Mutating a nanobody against a Bacillales HAD family hydrolase

The target is a HAD family hydrolase from Bacillales, possibly one domain of it: MAINAIFFDLDDTLHDHLYPFSKAFKDSFPALSQQMDVESLYKKFRDFSDLLWKKYSNQELTLEELRIARIVMALEYFQKGITNEQASEFQAQYELNLDQLQLFADVPELINALKAMGKLVGIITNGPVQHQSNKIHSLDLTSYVSRDHIFISDEVGVAKPNKQIFHHVAKQVNMLPSEMLYIGDSWPNDVVAPMEAGWKAIWYNHRKRLPDTPHKPLEVINDLLSIIDIVDKEK

The starting nanobody, numbered sequentially like the target, is: QLQLVESGGGLVQAGGSMRLSCAASGFTDDDVMGWHRQAPGKQRELVAKIFKEKTYYDDSVKGRFTISRDNTKNTVYLQMNSLKVEDTAVYYCAASVEVLGGSDRYWGQGTQVTVSS

This is the structural model for those sequences.
Amino acid sequence: MAINAIFFDLDDTLHDHLYPFSKAFKDSFPALSQQMDVESLYKKFRDFSDLLWKKYSNQELTLEELRIARIVMALEYFQKGITNEQASEFQAQYELNLDQLQLFADVPELINALKAMGKLVGIITNGPVQHQSNKIHSLDLTSYVSRDHIFISDEVGVAKPNKQIFHHVAKQVNMLPSEMLYIGDSWPNDVVAPMEAGWKAIWYNHRKRLPDTPHKPLEVINDLLSIIDIVDKEK
Amino acid sequence: QLQLVESGGGLVQAGGSMRLSCAASGFTDDDVMGWHRQAPGKQRELVAKIFKEKTYYDDSVKGRFTISRDNTKNTVYLQMNSLKVEDTAVYYCAASVEVLGGSDRYWGQGTQVTVSS
């Protein structure tokens, strides 16, 4: 069955979601950055951010206290210590990086090539409508992808990995699941879920993670431009 | 109520100076503030941004432009010196507010800066 529509995840698929943190960490702590897995540190940084954000929202601590504590606690988890002054310097760099979103360099060429092949191109992304819409505008993605083909989970009312979002999207673009290709970096959200909805999937595994299940995507890639040849061969 | 209102644009001769202002209602020094510009037929590009005492400048304006903020007036400034014809653009004030897992961006309506040769 020919592939007629290609849908992409947004975060860590079309842009480097880790980059604002990893850049700030490398700039602020060059020696530690050579000793540590930045992805593992970022996961802990986000875990503590989530925990502390709830307390901040309840007025149990200030935003400044949250911002200092999350990086201190993340590094302490890995038995590394920094001062509050060092944490403050990191935080300032992180905030300056956080609004500086860029598409992966190959994304414009990829999308334009798929459209030139006559394919419908779209996006499925989890998150709040305002937040994901702001990212889409900041990345200028509406220059490449029709807003009618951008699906934000909180707008739809269901999120990945619930396969119902994939059923909804296929219906909205008037295509069979067998005509649909999904591309993303998350094994459960972007490989397992679309495949269980009857779509084809490509795992964009640029983070070199391990799969959690025996599912077999159409391809596993670390180079986005390879999608062009894969789609051209899938007739 | 979150609002960004630019002022101070206009016509200036090449080599001249101009100061843009942005009234940044509802934003604080916990937020990143910045200036972007869009020249005719080009995409909007970052010019400068500021978080507390830390600043960033695009290479095309470094040494000529200075971003600053006055928290008592809730105002962000862009001092533009040694202006060139290629600095002609609509200049937008921007704010970025950290939310869980990222940031939300806010824009002003823009002010025209025209540099005549």
């Amino acid at each position: 069955m020919a592939i007629n529509a290609i849908f992409f995840d947004l975060d860590d698929t079309l842009h480097d979601h880790l980059y604002p943190f990893s850049k700030a960490f490398k700039d602020s702590f060059p020696a530690l950055s050579q000793q540590m897995d930045v992805e593992s540190l970022y996961k802990k940084f986000r875990d503590f951010s989530d925990l502390l954000w709830k307390k901040y929202s309840n007025q149990e601590l200030t935003l400044e206290e949250l911002r200092i504590a999350r990086i201190v606690m993340a590094l302490e988890y890995f038995q590394k210590g920094i001062t509050n002054e060092q944490a403050s310097e990191f935080q300032a760099q992180y905030e300056l990086n956080l609004d500086q979103l860029q598409l992966f360099a190959d994304v414009p060429e990829l999308i334009n090539a798929l459209k030139a092949m006559g394919k419908l191109v779209g996006i499925i992304t989890n998150g709040p409508v305002q937040h994901q819409s702001n990212k889409i505008h900041s990345l200028d993605l509406t220059s490449y992808v029709s807003r009618d083909h951008i699906f934000i989970s909180d707008e739809v009312g269901v999120a990945k990995p619930n396969k119902q979002i994939f059923h909804h999207v296929a219906k909205q673009v008037n295509m069979l699941p067998s005509e649909m290709l999904y591309i993303g970096d998350s094994w459960p959200n972007d490989v397992v879920a679309p495949m269980e909805a009857g779509w084809k999937a490509i795992w964009y595994n640029h983070r070199k993670r391990l799969p959690d299940t025996p599912h077999k995507p159409l391809e596993v890639i670390n180079d986005l431009l390879s999608i062009i040849d894969i789609v051209d061969k899938e007739k | 109520q979150l609002q960004l209102v630019e002022s101070g644009g206009g016509l200036v001769q090449a080599g001249g100076s101009m100061r843009l202002s942005c009234a940044a209602s509802g934003f604080t020094d916990d937020d990143v503030m910045g200036w972007h510009r869009q020249a005719p037929g080009k995409q909007r590009e970052l010019v400068a941004k500021i978080f507390k005492e830390k600043t960033y400048y695009d290479d095309s304006v470094k040494g000529r432009f200075t971003i600053s903020r006055d928290n008592t007036k809730n105002t962000v400034y862009l001092q533009m010196n040694s202006l060139k014809v290629e600095d002609t653009a609509v200049y937008y004030c921007a704010a970025s507010v950290e939310v869980l897992g990222g940031s939300d961006r806010y824009w002003g309506q823009g002010t025209q800066v025209t540099v005549s040769s």

All structures and binding outcomes here are computed, and none has been measured.

The first mutant is K54H+Y56R+V99T. In the binder's CDR2, Lys54 pairs with target Glu89 and Tyr56 grazes target Gln100, while Val99 in CDR3 makes little contact. Predicted affinity rises, and all three mutations are kept. The histidine still reaches Glu89, and the arginine lies against target Leu96 while hydrogen bonding to Gln93, Asn97 and Gln100. Its long, donor-rich side chain probably suits these amides.

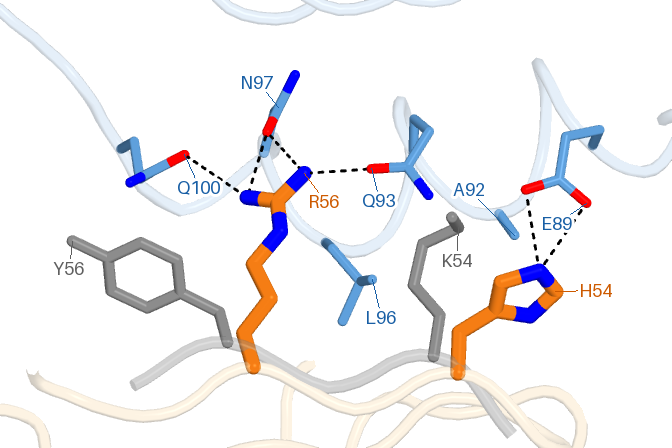
K54H+Y56R near target Glu89, Gln93, Asn97 and Gln100, with old side chains gray, new ones orange and target residues blue. In every panel, a dashed line is a polar contact in that particular model; the discussion ignores those that don't recur across predictions.

V32K+R56T+T99G replaces that arginine, a valine resting on target Glu95 and a threonine brushing target Trp53. This is expected to hurt badly. The binder cannot be placed reliably, so blaming the arginine's loss is only a guess.

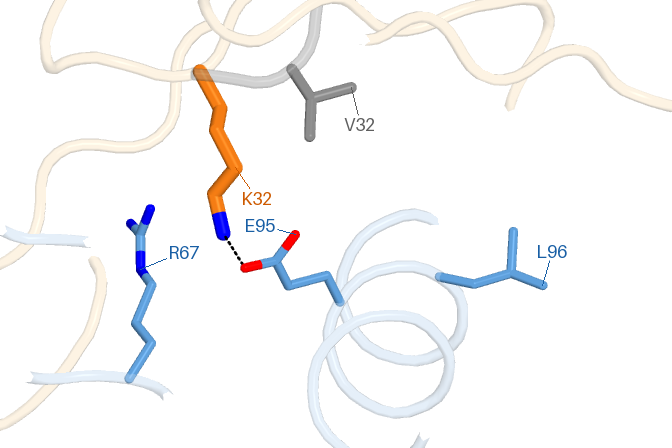
V32K beside target Arg67, Glu95 and Leu96.

In K49N+F51K+D104L, the outgoing lysine pairs with target Asp99, the phenylalanine covers target Ala92, Glu95 and Leu96, and the aspartate hydrogen bonds to target His131. Predicted affinity rises, making this the best design so far. The pose shifts: binder Asn49 hydrogen bonds to target Asp99 and the Leu96 backbone, the new lysine pairs with Glu95, and the leucine settles against target Gln130, His131 and Asn134. Charge matching and added packing may both contribute.

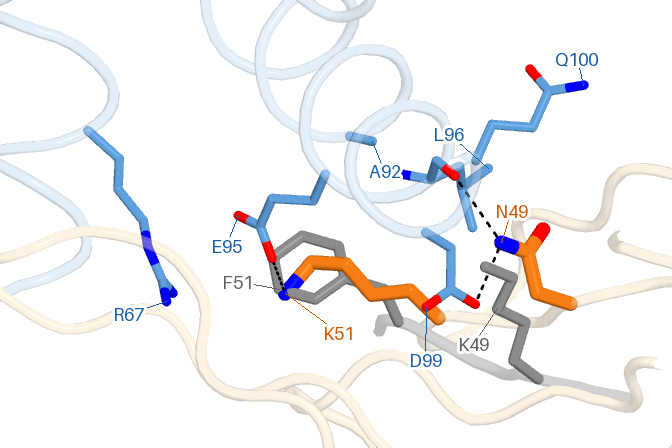
F51K+K49N with target Glu95, Leu96 and Asp99.

K51F+H54K+T99V restores starting residues where the binder has a salt bridge to target Glu95, contact with Ala92 and a hydrogen bond to His131. Predicted affinity falls sharply. The lysine regains target Glu89, but that apparently cannot offset losing the polar links to Glu95 and His131.

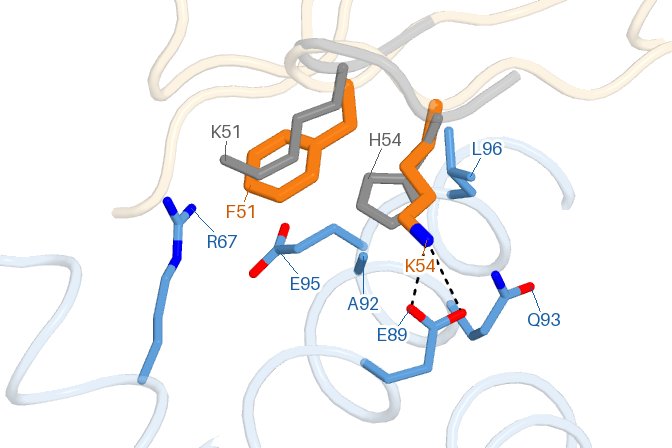
K51F+H54K near target Glu89, Ala92 and Glu95.

R56H+G101A+G102R changes the arginine bonded to target Asn97 and Gln100, plus two glycines skimming target His131. The set is expected to hurt greatly, and no dependable pose emerges. Histidine may be too short, or the binder's loop may need glycine's flexibility.

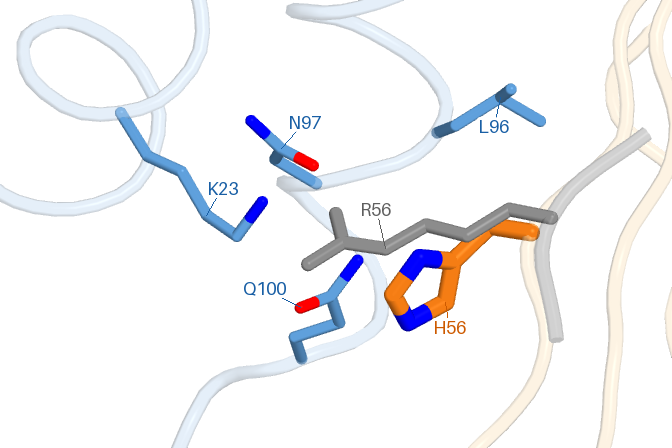
R56H with target Leu96, Asn97 and Gln100.

With H54K+R56K+L104D, the changes fall on the histidine at target Ala92, the same arginine, and the leucine against target Gln130, His131 and Asn134. Predicted affinity falls steeply. Binder Lys56 keeps the charge but loses the hydrogen bonds, and the aspartate hardly engages, suggesting that the guanidinium group, the leucine's packing or both matter.

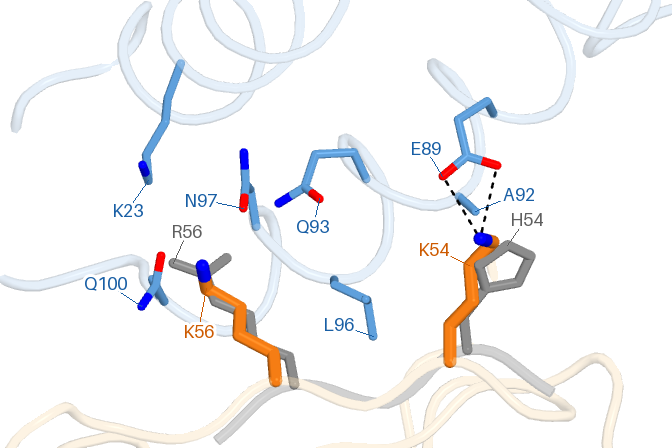
R56K+H54K near target Ala92, Leu96, Asn97 and Gln100.

K51F+H54Y+R56L puts more hydrophobic side chains where CDR2 meets target Glu95, Ala92, Asn97 and Gln100. It is expected to hurt severely. The new residues cover target Ala92, Glu95 and Leu96 without the former salt bridge and hydrogen bonds, so covering this helix seems insufficient.

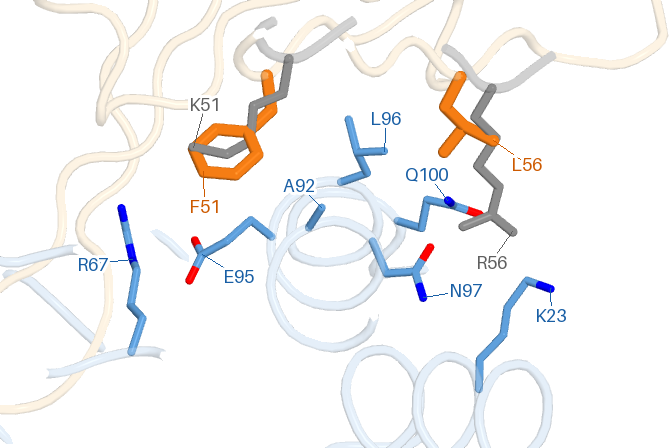
K51F+R56L beside target Glu95, Leu96 and Asn97.

I50F+K51R+S103A alters the lysine paired with target Glu95, an isoleucine grazing target Leu96 and a serine loosely near target Leu98. This combination is expected to help and becomes the best design so far. Binder Arg51 bridges both target Glu64 and Glu95, and the alanine fits against Leu98, while the phenylalanine stays peripheral. The extra salt bridge is a plausible cause, though it is not tested alone.

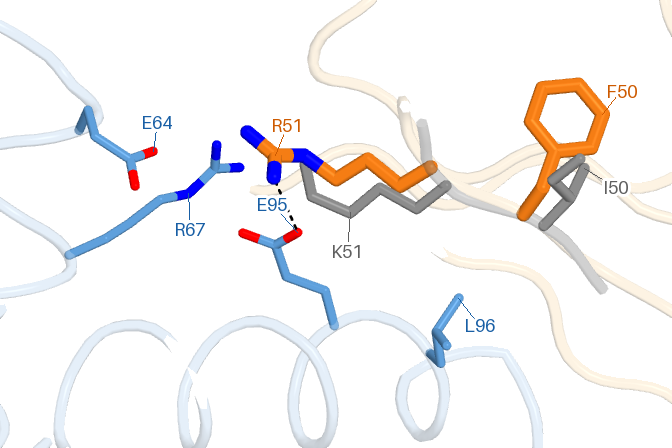
K51R+I50F with target Glu64, Arg67, Glu95 and Leu96.

E98D+T99V+L104D shortens a glutamate paired with target Arg67 and Arg70, and replaces the threonine and leucine contacting target His131. There is a large fall in predicted affinity. Binder Asp98 keeps both salt bridges and binder Asp104 bonds to His131, so the lost leucine packing and threonine hydrogen bond are likelier explanations.

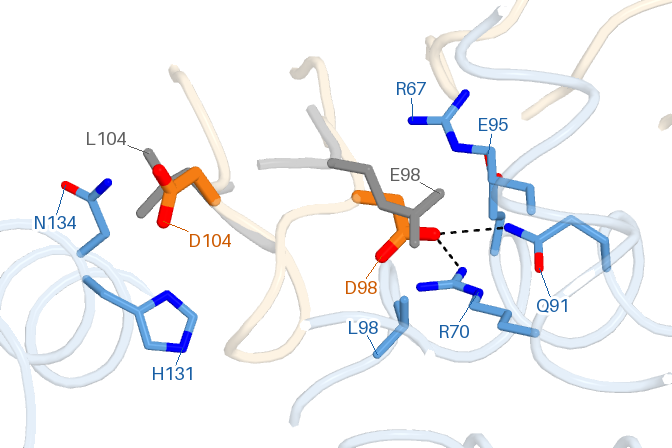
E98D+L104D near target Arg67, Arg70, His131 and Asn134.

H54K+E98D+L104D makes the same two changes to aspartate, this time sparing the threonine and replacing the histidine beside target Ala92. Predicted affinity again falls far, with no trustworthy complex to inspect. Keeping binder Thr99 is evidently not enough in this combination.

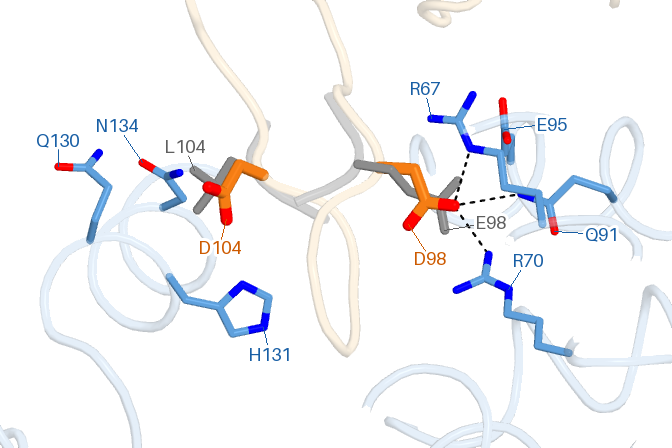
E98D+L104D with target Arg67, Arg70, Gln130 and His131.

E98R+T99W+G102Q reverses the charge facing target Arg67 and Arg70 and enlarges two residues hydrogen bonded to target His131. These mutations are expected to hurt considerably. The arginine finds target Glu95 but sits beside two positive charges, and the other two meet His131 without hydrogen bonds. Repulsion probably compounds the loss of those bonds.

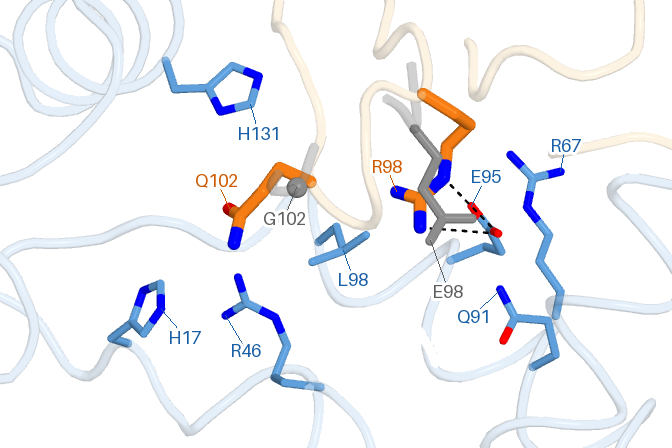
E98R+G102Q beside target Arg67, Glu95 and His131.

In L100I+G101E+A103Y, the old leucine lies on target Asp50 and Trp53, the glycine makes only glancing contacts, and the alanine touches target Leu98. Predicted affinity is essentially unchanged, and the mutant is not kept. The tyrosine hydrogen bonds to target Arg70, Gln91 and Glu95, and the glutamate reaches target Pro128. Losses elsewhere, including binder Asp30's salt bridge to target Arg67, may cancel these gains.

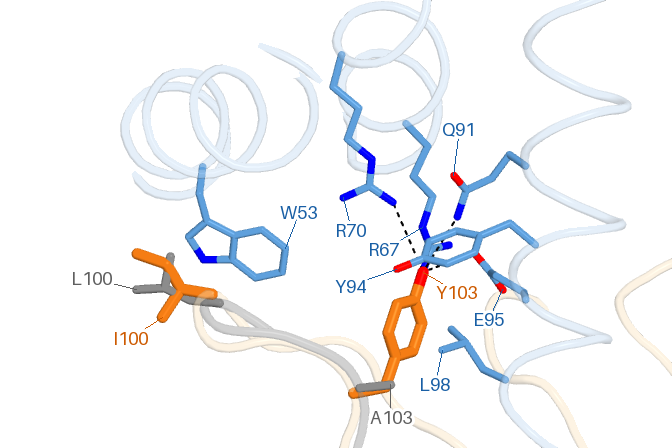
A103Y+L100I near target Trp53, Arg70, Gln91 and Glu95.

N49F+S96F+L104H introduces rings in place of the asparagine bonded to target Asp99, a serine just reaching that aspartate, and the leucine on target His131. Predicted affinity falls heavily. The pose is uncertain, so crowding around Asp99 is only a possibility.

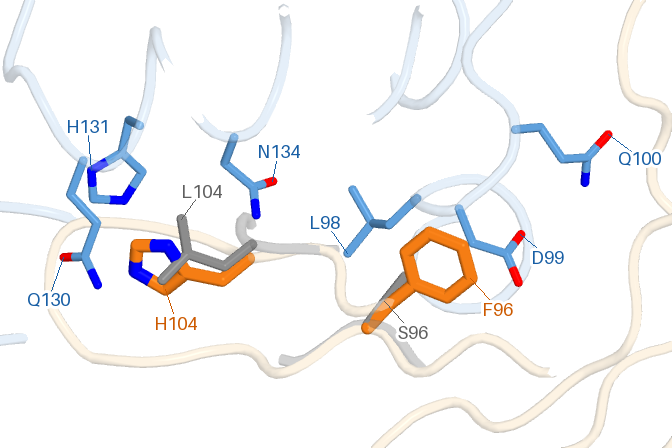
S96F+L104H overlaid on the earlier design's pose, with target Leu98, Asp99, His131 and Asn134.

R56Y+L104Q+R105Y exchanges the arginine now bonded to target Gln93 and Asn97, that same leucine, and an arginine bonded to the backbone of target Leu98. It is expected to hurt, though less drastically. Binder Tyr105 preserves the hydrogen bonds and broadens the packing. The cost more likely lies with binder Tyr56, which scarcely engages, or the glutamine, which loses target His131.

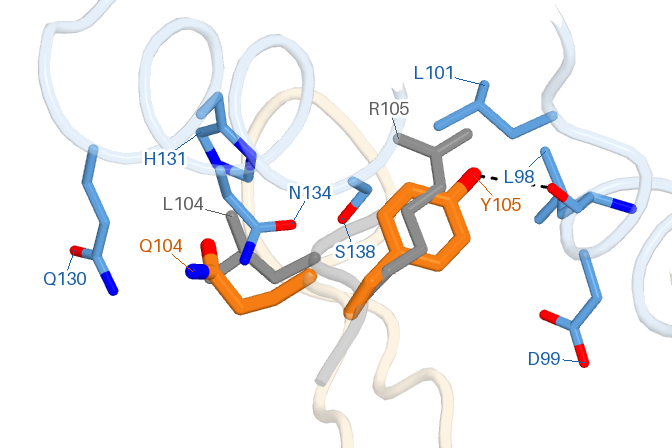
R105Y+L104Q with target Leu98, Leu101, Gln130 and Asn134.

V32K+N49A+L100I involves the valine on target Glu95, the asparagine holding target Leu96 and Asp99, and the leucine on target Asp50 and Trp53. Predicted affinity falls a long way. Although the lysine pairs with Asp99, the alanine loses the asparagine's hydrogen bonds and the isoleucine has no stable contact, which together may outweigh the new salt bridge.

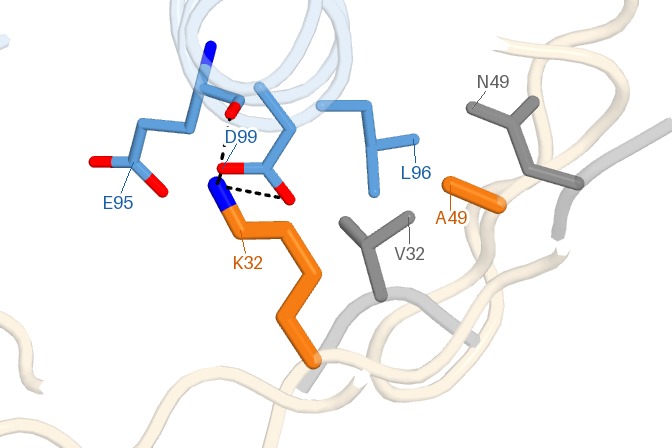
V32K+N49A beside target Glu95, Leu96 and Asp99.

N49K+H54Y+G101L replaces that asparagine, the histidine at target Ala92 and a glycine lightly touching target His131. This is expected to hurt a great deal. The contacts do not readily explain why, since the lysine pairs with target Asp99 and both other residues add packing. One clue may be that binder His36 loses its hold on Asp99.

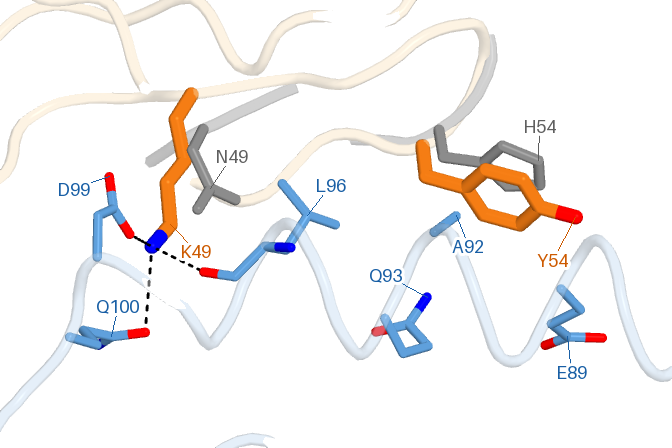
N49K+H54Y near target Glu89, Ala92, Leu96 and Asp99.

N49L+E98D+L104N changes the binder's partners for target Asp99, for Arg67 and Arg70, and for the His131 patch. Predicted affinity falls sharply, and the complex is too uncertain to read. Disturbing three anchoring points together may be too much.

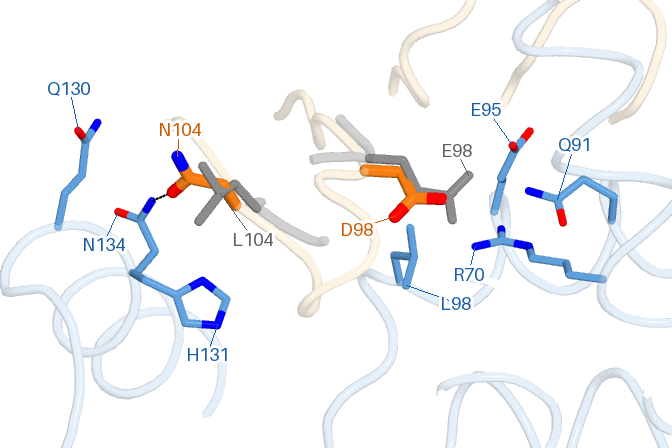
E98D+L104N with target Arg70, Gln91, His131 and Asn134.

The best design overall carries K49N+I50F+F51R+K54H+Y56R+V99T+S103A+D104L, and its predicted affinity is far above that of the start: QLQLVESGGGLVQAGGSMRLSCAASGFTDDDVMGWHRQAPGKQRELVANFRKEHTRYDDSVKGRFTISRDNTKNTVYLQMNSLKVEDTAVYYCAASVETLGGALRYWGQGTQVTVSS

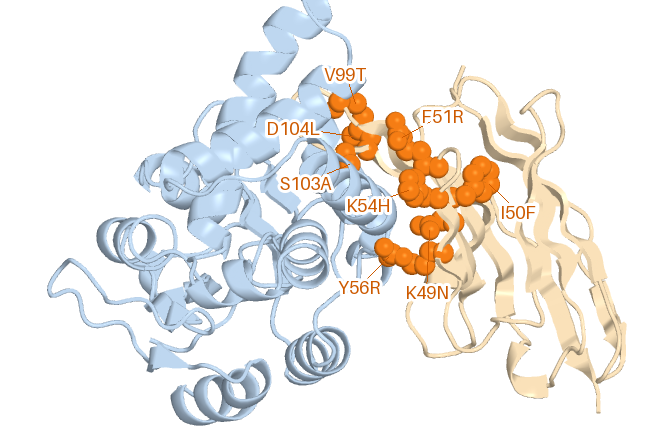
The whole final complex, with the target pale blue, the binder pale orange and side chains that differ from the start as orange spheres.

Because mutations always come in groups, preferences at single positions are inferences. In CDR2, the predictions favor specific polar partners: binder Arg51 for target Glu64 and Glu95, binder Arg56 for target Gln93 and Asn97, and the compact amide of binder Asn49 for target Asp99 and the Leu96 backbone, with binder His54 against target Ala92.

In CDR3, they favor an acidic Glu98 facing target Arg67 and Arg70, a hydroxyl at binder position 99 for target His131, and leucines at binder positions 100 and 104 for the target surfaces around Trp53 and His131. Binder position 103 appears to accept either alanine or tyrosine. Binder Asp30 adds a salt bridge to target Arg67, and framework His36, Gln43 and Trp107 extend the interface.

The predictions disfavor combinations that make the binder's polar CDR2 contacts hydrophobic, replace its Asn49 or Arg56, shorten or reverse the charge of its Glu98, or put lysine at position 32 or a polar residue at 104. New contacts seldom appear to repay the loss of these anchors.